The target was the signal recognition particle 19 kDa protein of a Candidatus Bathyarchaeota archaeon.

Target sequence: MDKGLAQVRRRDKIIIWPVYVDSSKTRREGRRIPLRIGVNSPRLSELIEAAERLGLEPEPNPEAAHPRTWWNKTGYILVKGKEAKSKILIGLASKIREIRLSREAPLKKKMDKGR

Starting minibinder sequence: EDEWLIKIRMIRGKIGRYERRLIRIRRQLRKVEKRLREGKRRKEGGDGDGEEEEIEDLEVVVGWLRRKARKLKEKIRELRKELREIEEKAKREE

Binding was never measured; all structures and outcomes described here were computational predictions.

Round 1 changed binder R to A at position 21, D to V at 57, V to L at 60 and W to Y at 64. R21 had grazed target E59, D57 had met target R43 and S45, V60 had touched S45, and W64 had covered target I48, E52, P58 and P60. Predicted binding fell below the baseline, initially the starting design. The binder could not be placed reliably, leaving the cause unassigned.

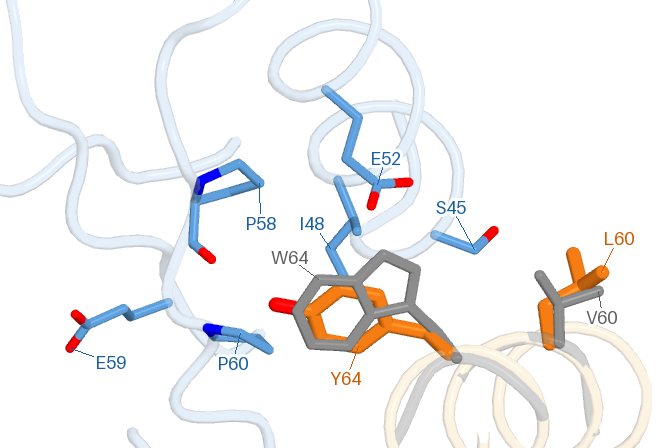
W to Y at 64 and V to L at 60, overlaid on the earlier pose near target S45, I48, E52 and P60, with old side chains gray, new ones orange and target residues blue. Dashes in these pictures mark polar contacts in a single prediction; the discussion ignores those that don't recur across predictions.

Round 2 changed Q to Y at position 28, V to T at 32, R to K at 35 and W to F at 64. The first three, on binder helix 1, had contacted target P62; W64, on helix 2, had hydrogen-bonded to target E52. The binder's modelled hold loosened, and its position became uncertain. Phenylalanine could not donate that hydrogen bond, although any of the mutations might have contributed.

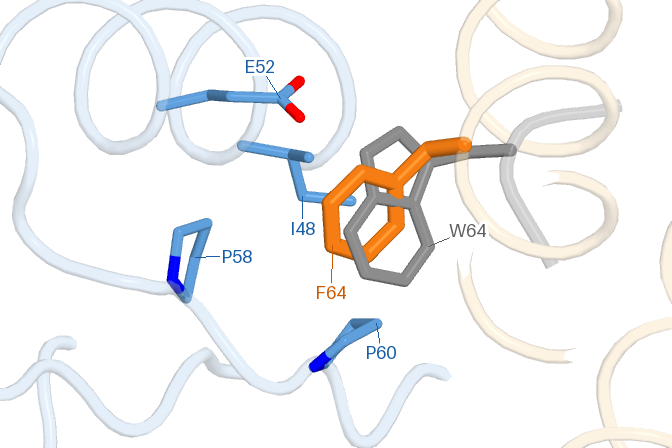
W to F at 64, with target I48, E52, P58 and P60.

Round 3 changed E to K at position 19, which had no stable contact with the target. The variant roughly matched the baseline in predicted binding and was not kept. Lysine also stayed clear, probably explaining why the charge reversal mattered little.

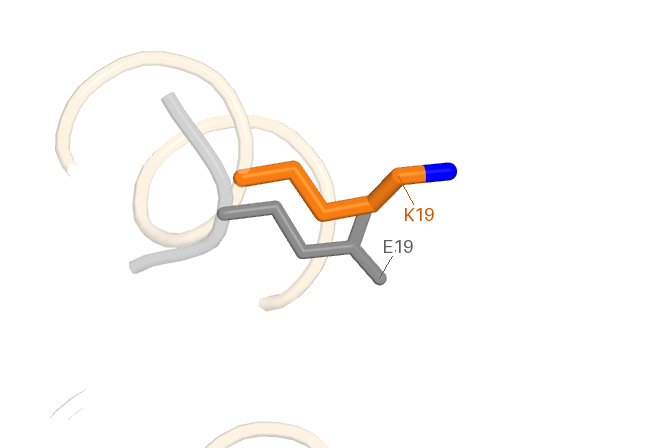
E to K at 19, with no target residue near enough to draw.

Round 4 changed K to R at position 31, E to G at 53, V to A at 61 and R to Q at 67. K31 and V61 had touched target E63 and S45, respectively, while E53 and R67 had formed salt bridges with target R43 and E52. This binder was expected to bind less strongly, and no dependable complex emerged. Removing the bridging charges was one plausible cause.

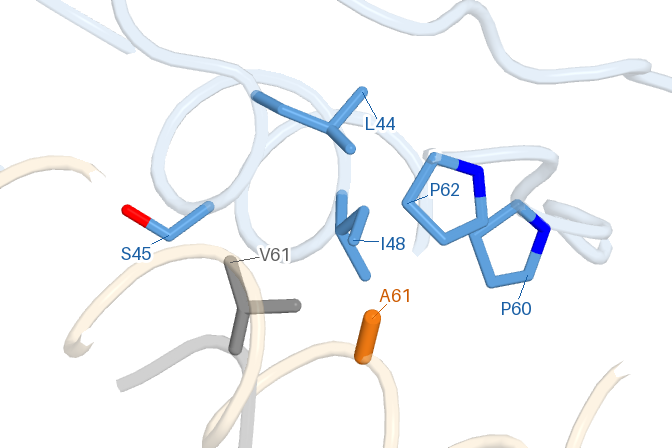
V to A at 61, with target L44, S45, I48, P60 and P62.

Round 5 changed V to N at position 32, R to H at 35, V to E at 60 and W to Y at 64. V32 and R35 had engaged the target's P62 loop, and V60 and W64 its helix bearing S45 and I48. The predicted interaction was undermined, with no trustworthy placement. Disturbing both contact patches together may have been too costly.

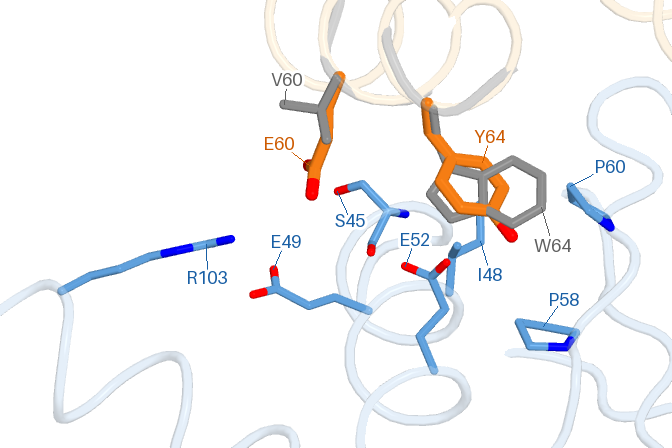
W to Y at 64 and V to E at 60, overlaid on the earlier pose near target S45, I48, E49 and E52.

Round 6 changed M to E at position 10, outside the interface. In predicted binding this was neither a clear gain nor a loss, and it was not retained. Glutamate likewise made no lasting contact, so the target presumably felt little of the added charge.

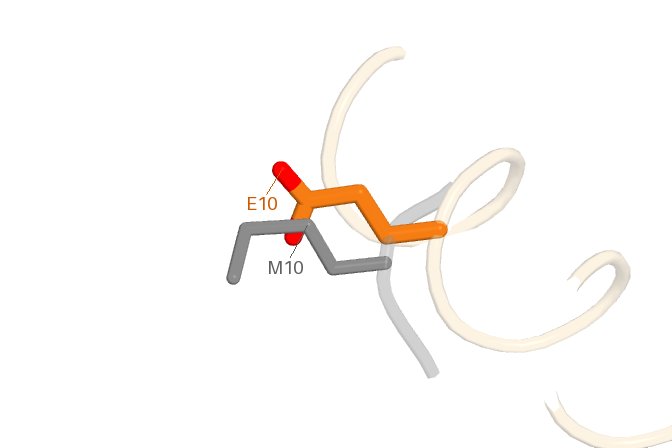
M to E at 10, with no target residue in range.

Round 7 changed I to R at position 6, R to E at 17, Q to F at 28 and L to F at 65. I6 and R17 had lacked stable contacts; Q28 had rested on target P62, and L65 on target P60. Predicted binding rose, and this variant became the baseline. F28 now met target N61 as well as P62, and F65 spanned P60 and P62, while R6 and E17 remained unengaged. Aromatic faces pack well against proline rings, making the phenylalanines the likeliest contributors.

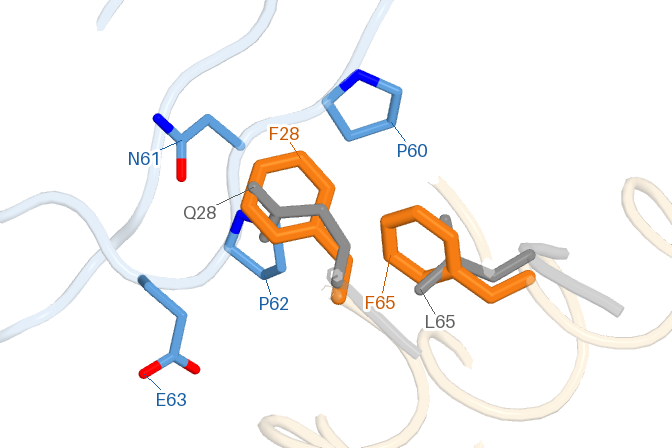
Q to F at 28 and L to F at 65, with target P60, N61, P62 and E63.

Round 8 changed V to T at position 32, K to R at 43, D to E at 57 and W to I at 64. V32 had touched target P62, D57 had hydrogen-bonded to target S45, and W64 had covered target I48, E52 and P60; K43 had been free. The modelled hold loosened sharply, leaving no credible arrangement. Reduced nonpolar coverage was a possible, untested explanation.

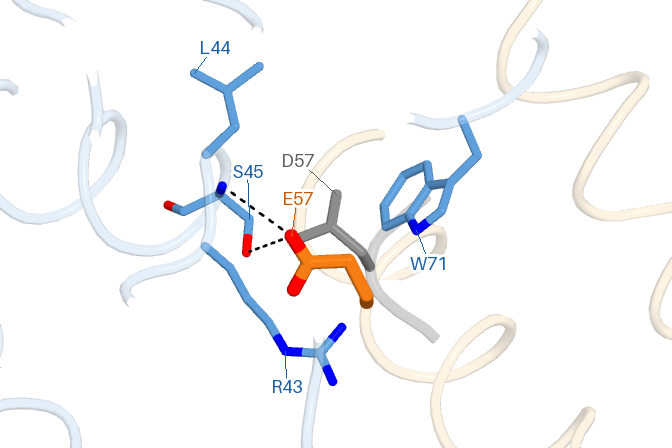
D to E at 57, with target R43, L44, S45 and W71.

Round 9 changed F to V at position 28, where the ring had lain against target N61 and P62. The variant underperformed the baseline in predicted binding. Valine retained P62 but lost N61, suggesting that the larger side chain's reach was useful.

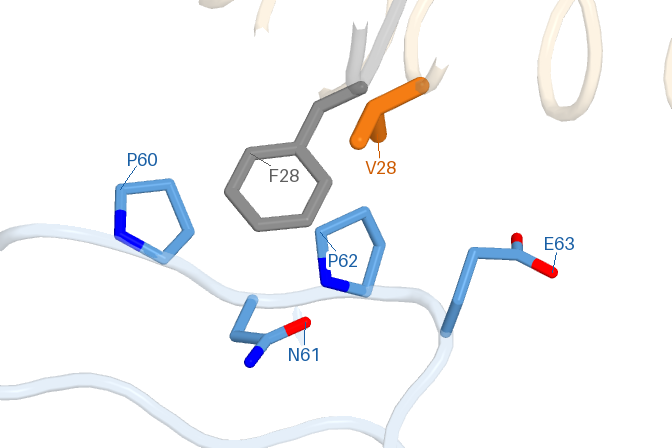
F to V at 28, with target P60, N61, P62 and E63.

Round 10 changed R to K at position 35. The arginine had hydrogen-bonded to the backbone of target P62 and K73 and formed a salt bridge with target E63. The binder was predicted to bind much less strongly and could not be positioned with confidence. Since lysine preserved the charge, the loss probably reflected arginine's longer reach and its flat guanidinium group, which can serve several acceptors at once.

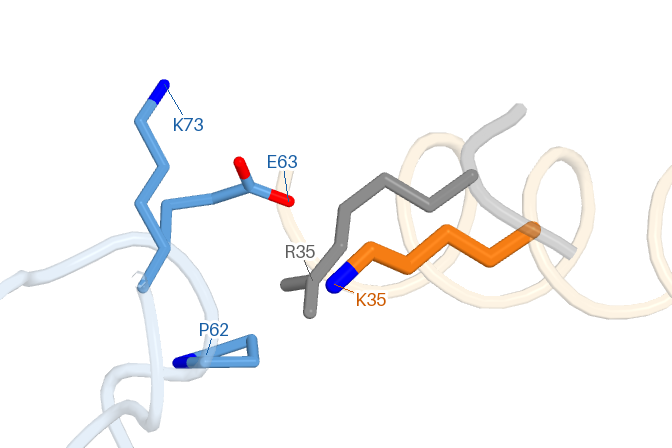
R to K at 35, with target P62, E63 and K73.

Round 11 changed V to T at position 32, R to S at 35, D to E at 57 and K to L at 68. V32 and R35 had held the target's P62 loop, D57 had met target R43 and S45, and K68 had lacked a steady partner. The computed interaction was severely undermined, and the binding mode was unresolved. Given round 10, losing R35 could have been sufficient.

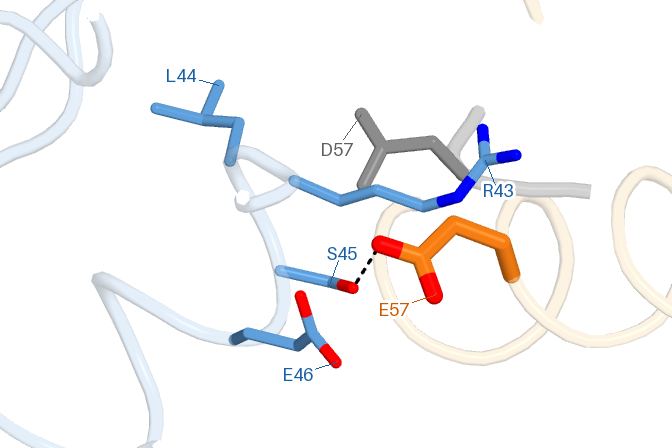
D to E at 57, with target R43, L44, S45 and E46.

Round 12 changed V to W at position 61, which had sat against target S45. This was a large step backward in predicted binding. No reliable complex remained to inspect, but the indole was probably too bulky for the space between the partners.

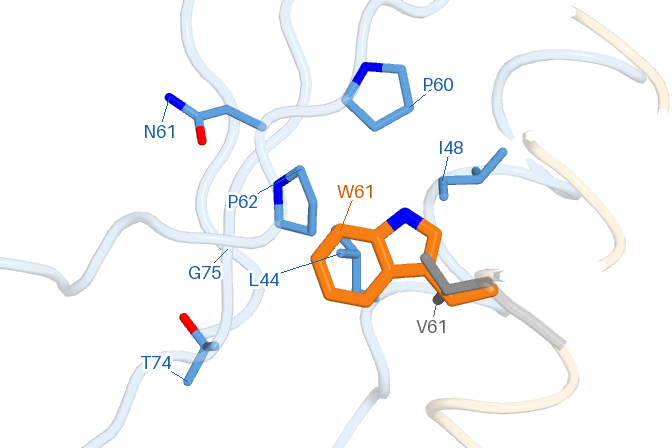
V to W at 61, overlaid on the earlier pose near target L44, I48, P60 and P62.

Round 13 changed D to E at position 57 alone. The aspartate had leaned on target R43 and hydrogen-bonded to the side chain and backbone of target S45. Predicted binding went up, and the mutation entered the baseline. Glutamate kept those contacts and added a hydrogen bond to the backbone of target L44. Its extra methylene apparently let the carboxylate better cap the start of the target helix, where backbone NH groups are exposed. The losses in rounds 8 and 11 thus probably arose from its companions.

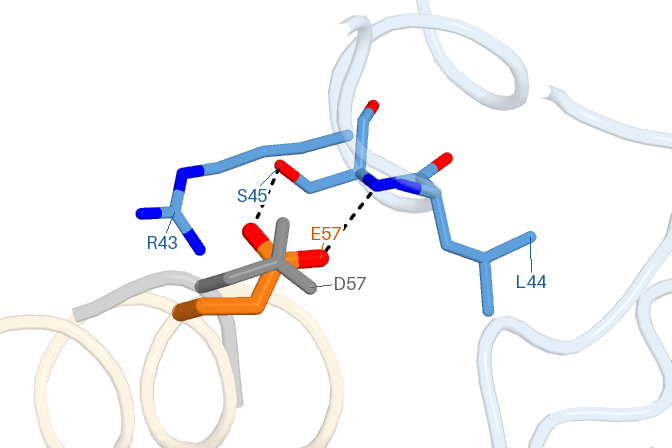
D to E at 57, with target R43, L44 and S45.

Round 14 changed R to K at position 35, L to D at 58, W to I at 64 and R to K at 66. R35 had bound target P62 and E63, and W64 target I48, E52 and P60; L58 and R66 had no persistent contacts. The predicted hold loosened greatly, and placement was doubtful. Lysine at 35, already damaging alone, was a likely contributor.

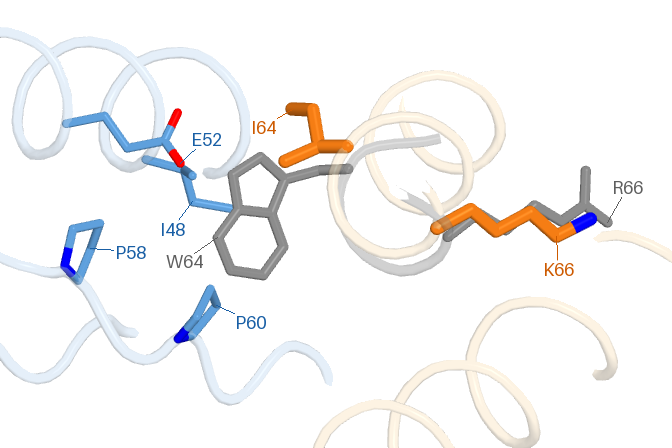
W to I at 64 and R to K at 66, overlaid on the earlier pose near target I48, E52, P58 and P60.

Round 15 changed only W to I at position 64, replacing the ring that covered target I48 and P60 and hydrogen-bonded to E52. The variant fell far short of the baseline in predicted binding and had no well-defined position. In this background, isoleucine presumably left too much of that surface uncovered.

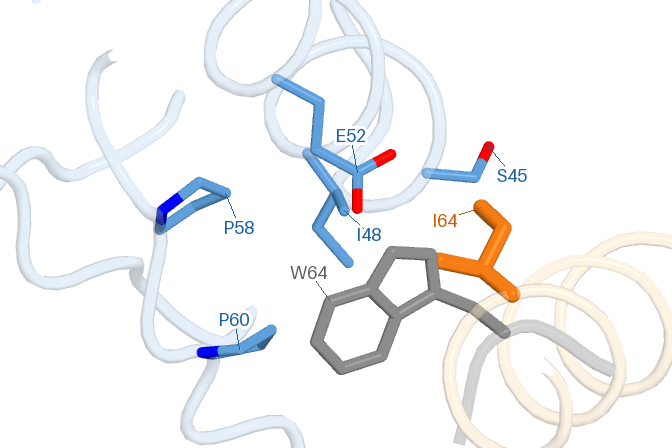
W to I at 64, overlaid on the earlier pose near target S45, I48, E52 and P60.

Round 16 changed V to T at position 32, which had rested on target P62. The binder was expected to bind less strongly. Threonine only brushed target P62 and E63, suggesting that a hydroxyl was a poor substitute for a methyl against the proline ring.

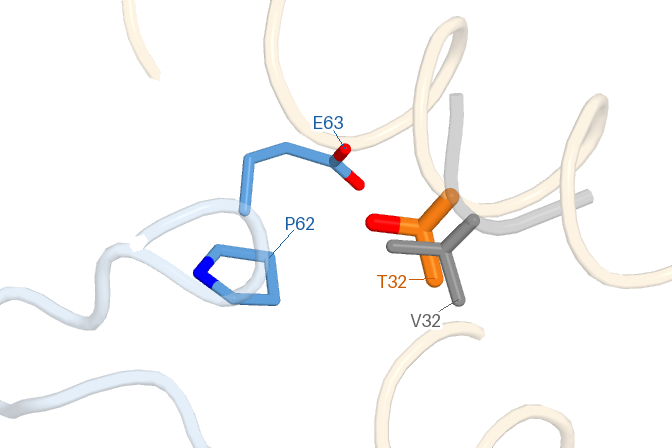
V to T at 32, with target P62 and E63.

Round 17 changed R to H at position 24, F to Y at 28, E to D at 53 and F to Y at 65. R24 had skimmed target E59, E53 had paired with target R43, and the phenylalanines had covered the target from P60 to E63. The predicted interaction was badly undermined, with no convincing complex. Buried hydroxyls or a shortened acid could have been responsible, but neither was tested separately.

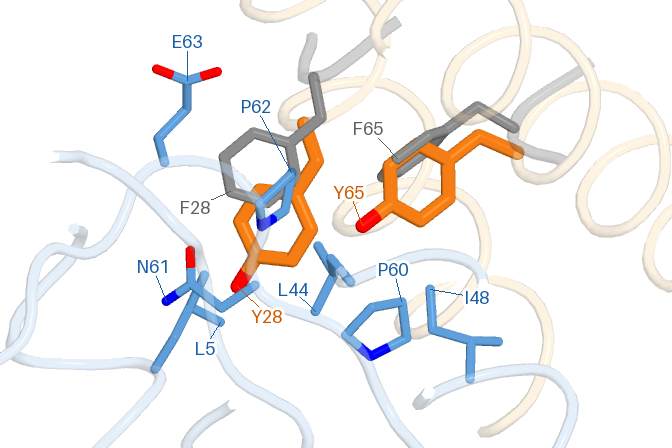
F to Y at 28 and 65, with target L44, I48, P60, N61, P62 and E63.

Round 18 changed R to Y at position 27, V to L at 61, W to I at 64 and K to F at 68. R27 and K68 had been unengaged, V61 had touched target S45, and W64 had covered target I48, E52 and P60. In predicted binding the combination improved on the baseline, and it was adopted.

The binder shifted on the target. L61 reached target L44 as well as S45, I64 lay against S45 and I48, and F68 took over I48, E52 and P60; Y27 made no stable contact. Binder R67 regained its salt bridge with target E52, and binder R21 paired with target E59, although close to the like-charged target K13. F68, one helical turn along, probably replaced the tryptophan's coverage, which would explain why I64 was tolerated here but not in round 15. No single mutation could be credited.

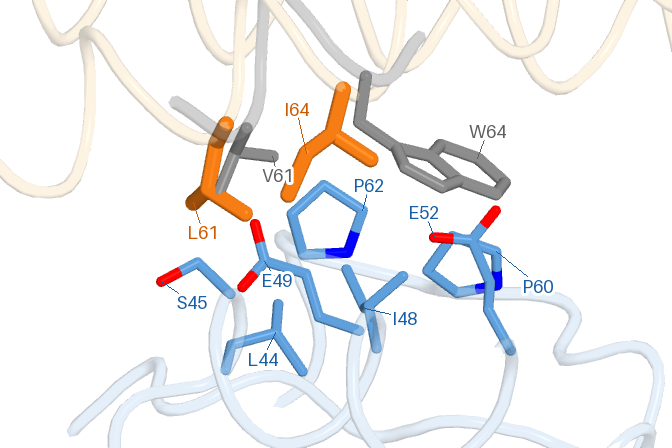
W to I at 64 and V to L at 61, with target L44, S45, I48, E52 and P60.

The best design combined the mutations of rounds 7, 13 and 18. It had a confidently modelled interface and was predicted to bind far better than the start.

Final sequence: EDEWLRKIRMIRGKIGEYERRLIRIRYFLRKVEKRLREGKRRKEGGDGDGEEEEIEELEVLVGIFRRFARKLKEKIRELRKELREIEEKAKREE

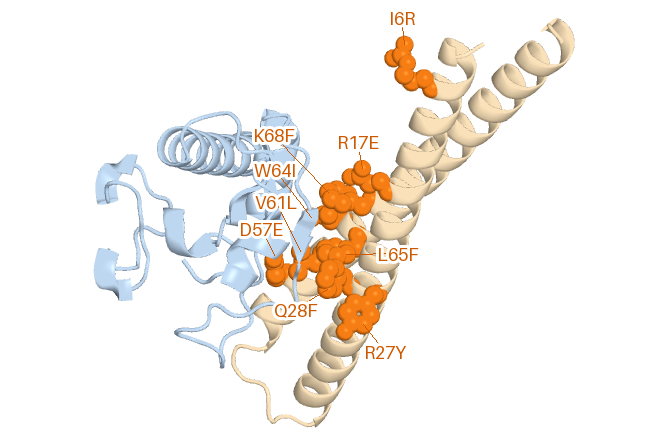
The final complex, with the target pale blue, the binder pale orange and side chains differing from the start as orange spheres.

Overall, the predictions favored nonpolar coverage of the target's prolines and adjoining helix. Binder F28, V32 and F65 surrounded target P62, while an aromatic ring covered target I48, E52 and P60, first from position 64 and, in the best design, from 68 alongside L61 and I64. The favored polar anchors were arginine at 35, for the backbone of target P62 and the charge of E63, and glutamate at 57, for the start of the target helix. Binder E53, R67, R21 and R24 supplied complementary charges for target R43, E52 and E59, although their individual value was not established.

The predictions disfavored valine at 28, threonine at 32, lysine at 35, tryptophan at 61, and removal of the ring at 64 without a replacement nearby. Charge changes at positions 10 and 19, away from the interface, made little predicted difference.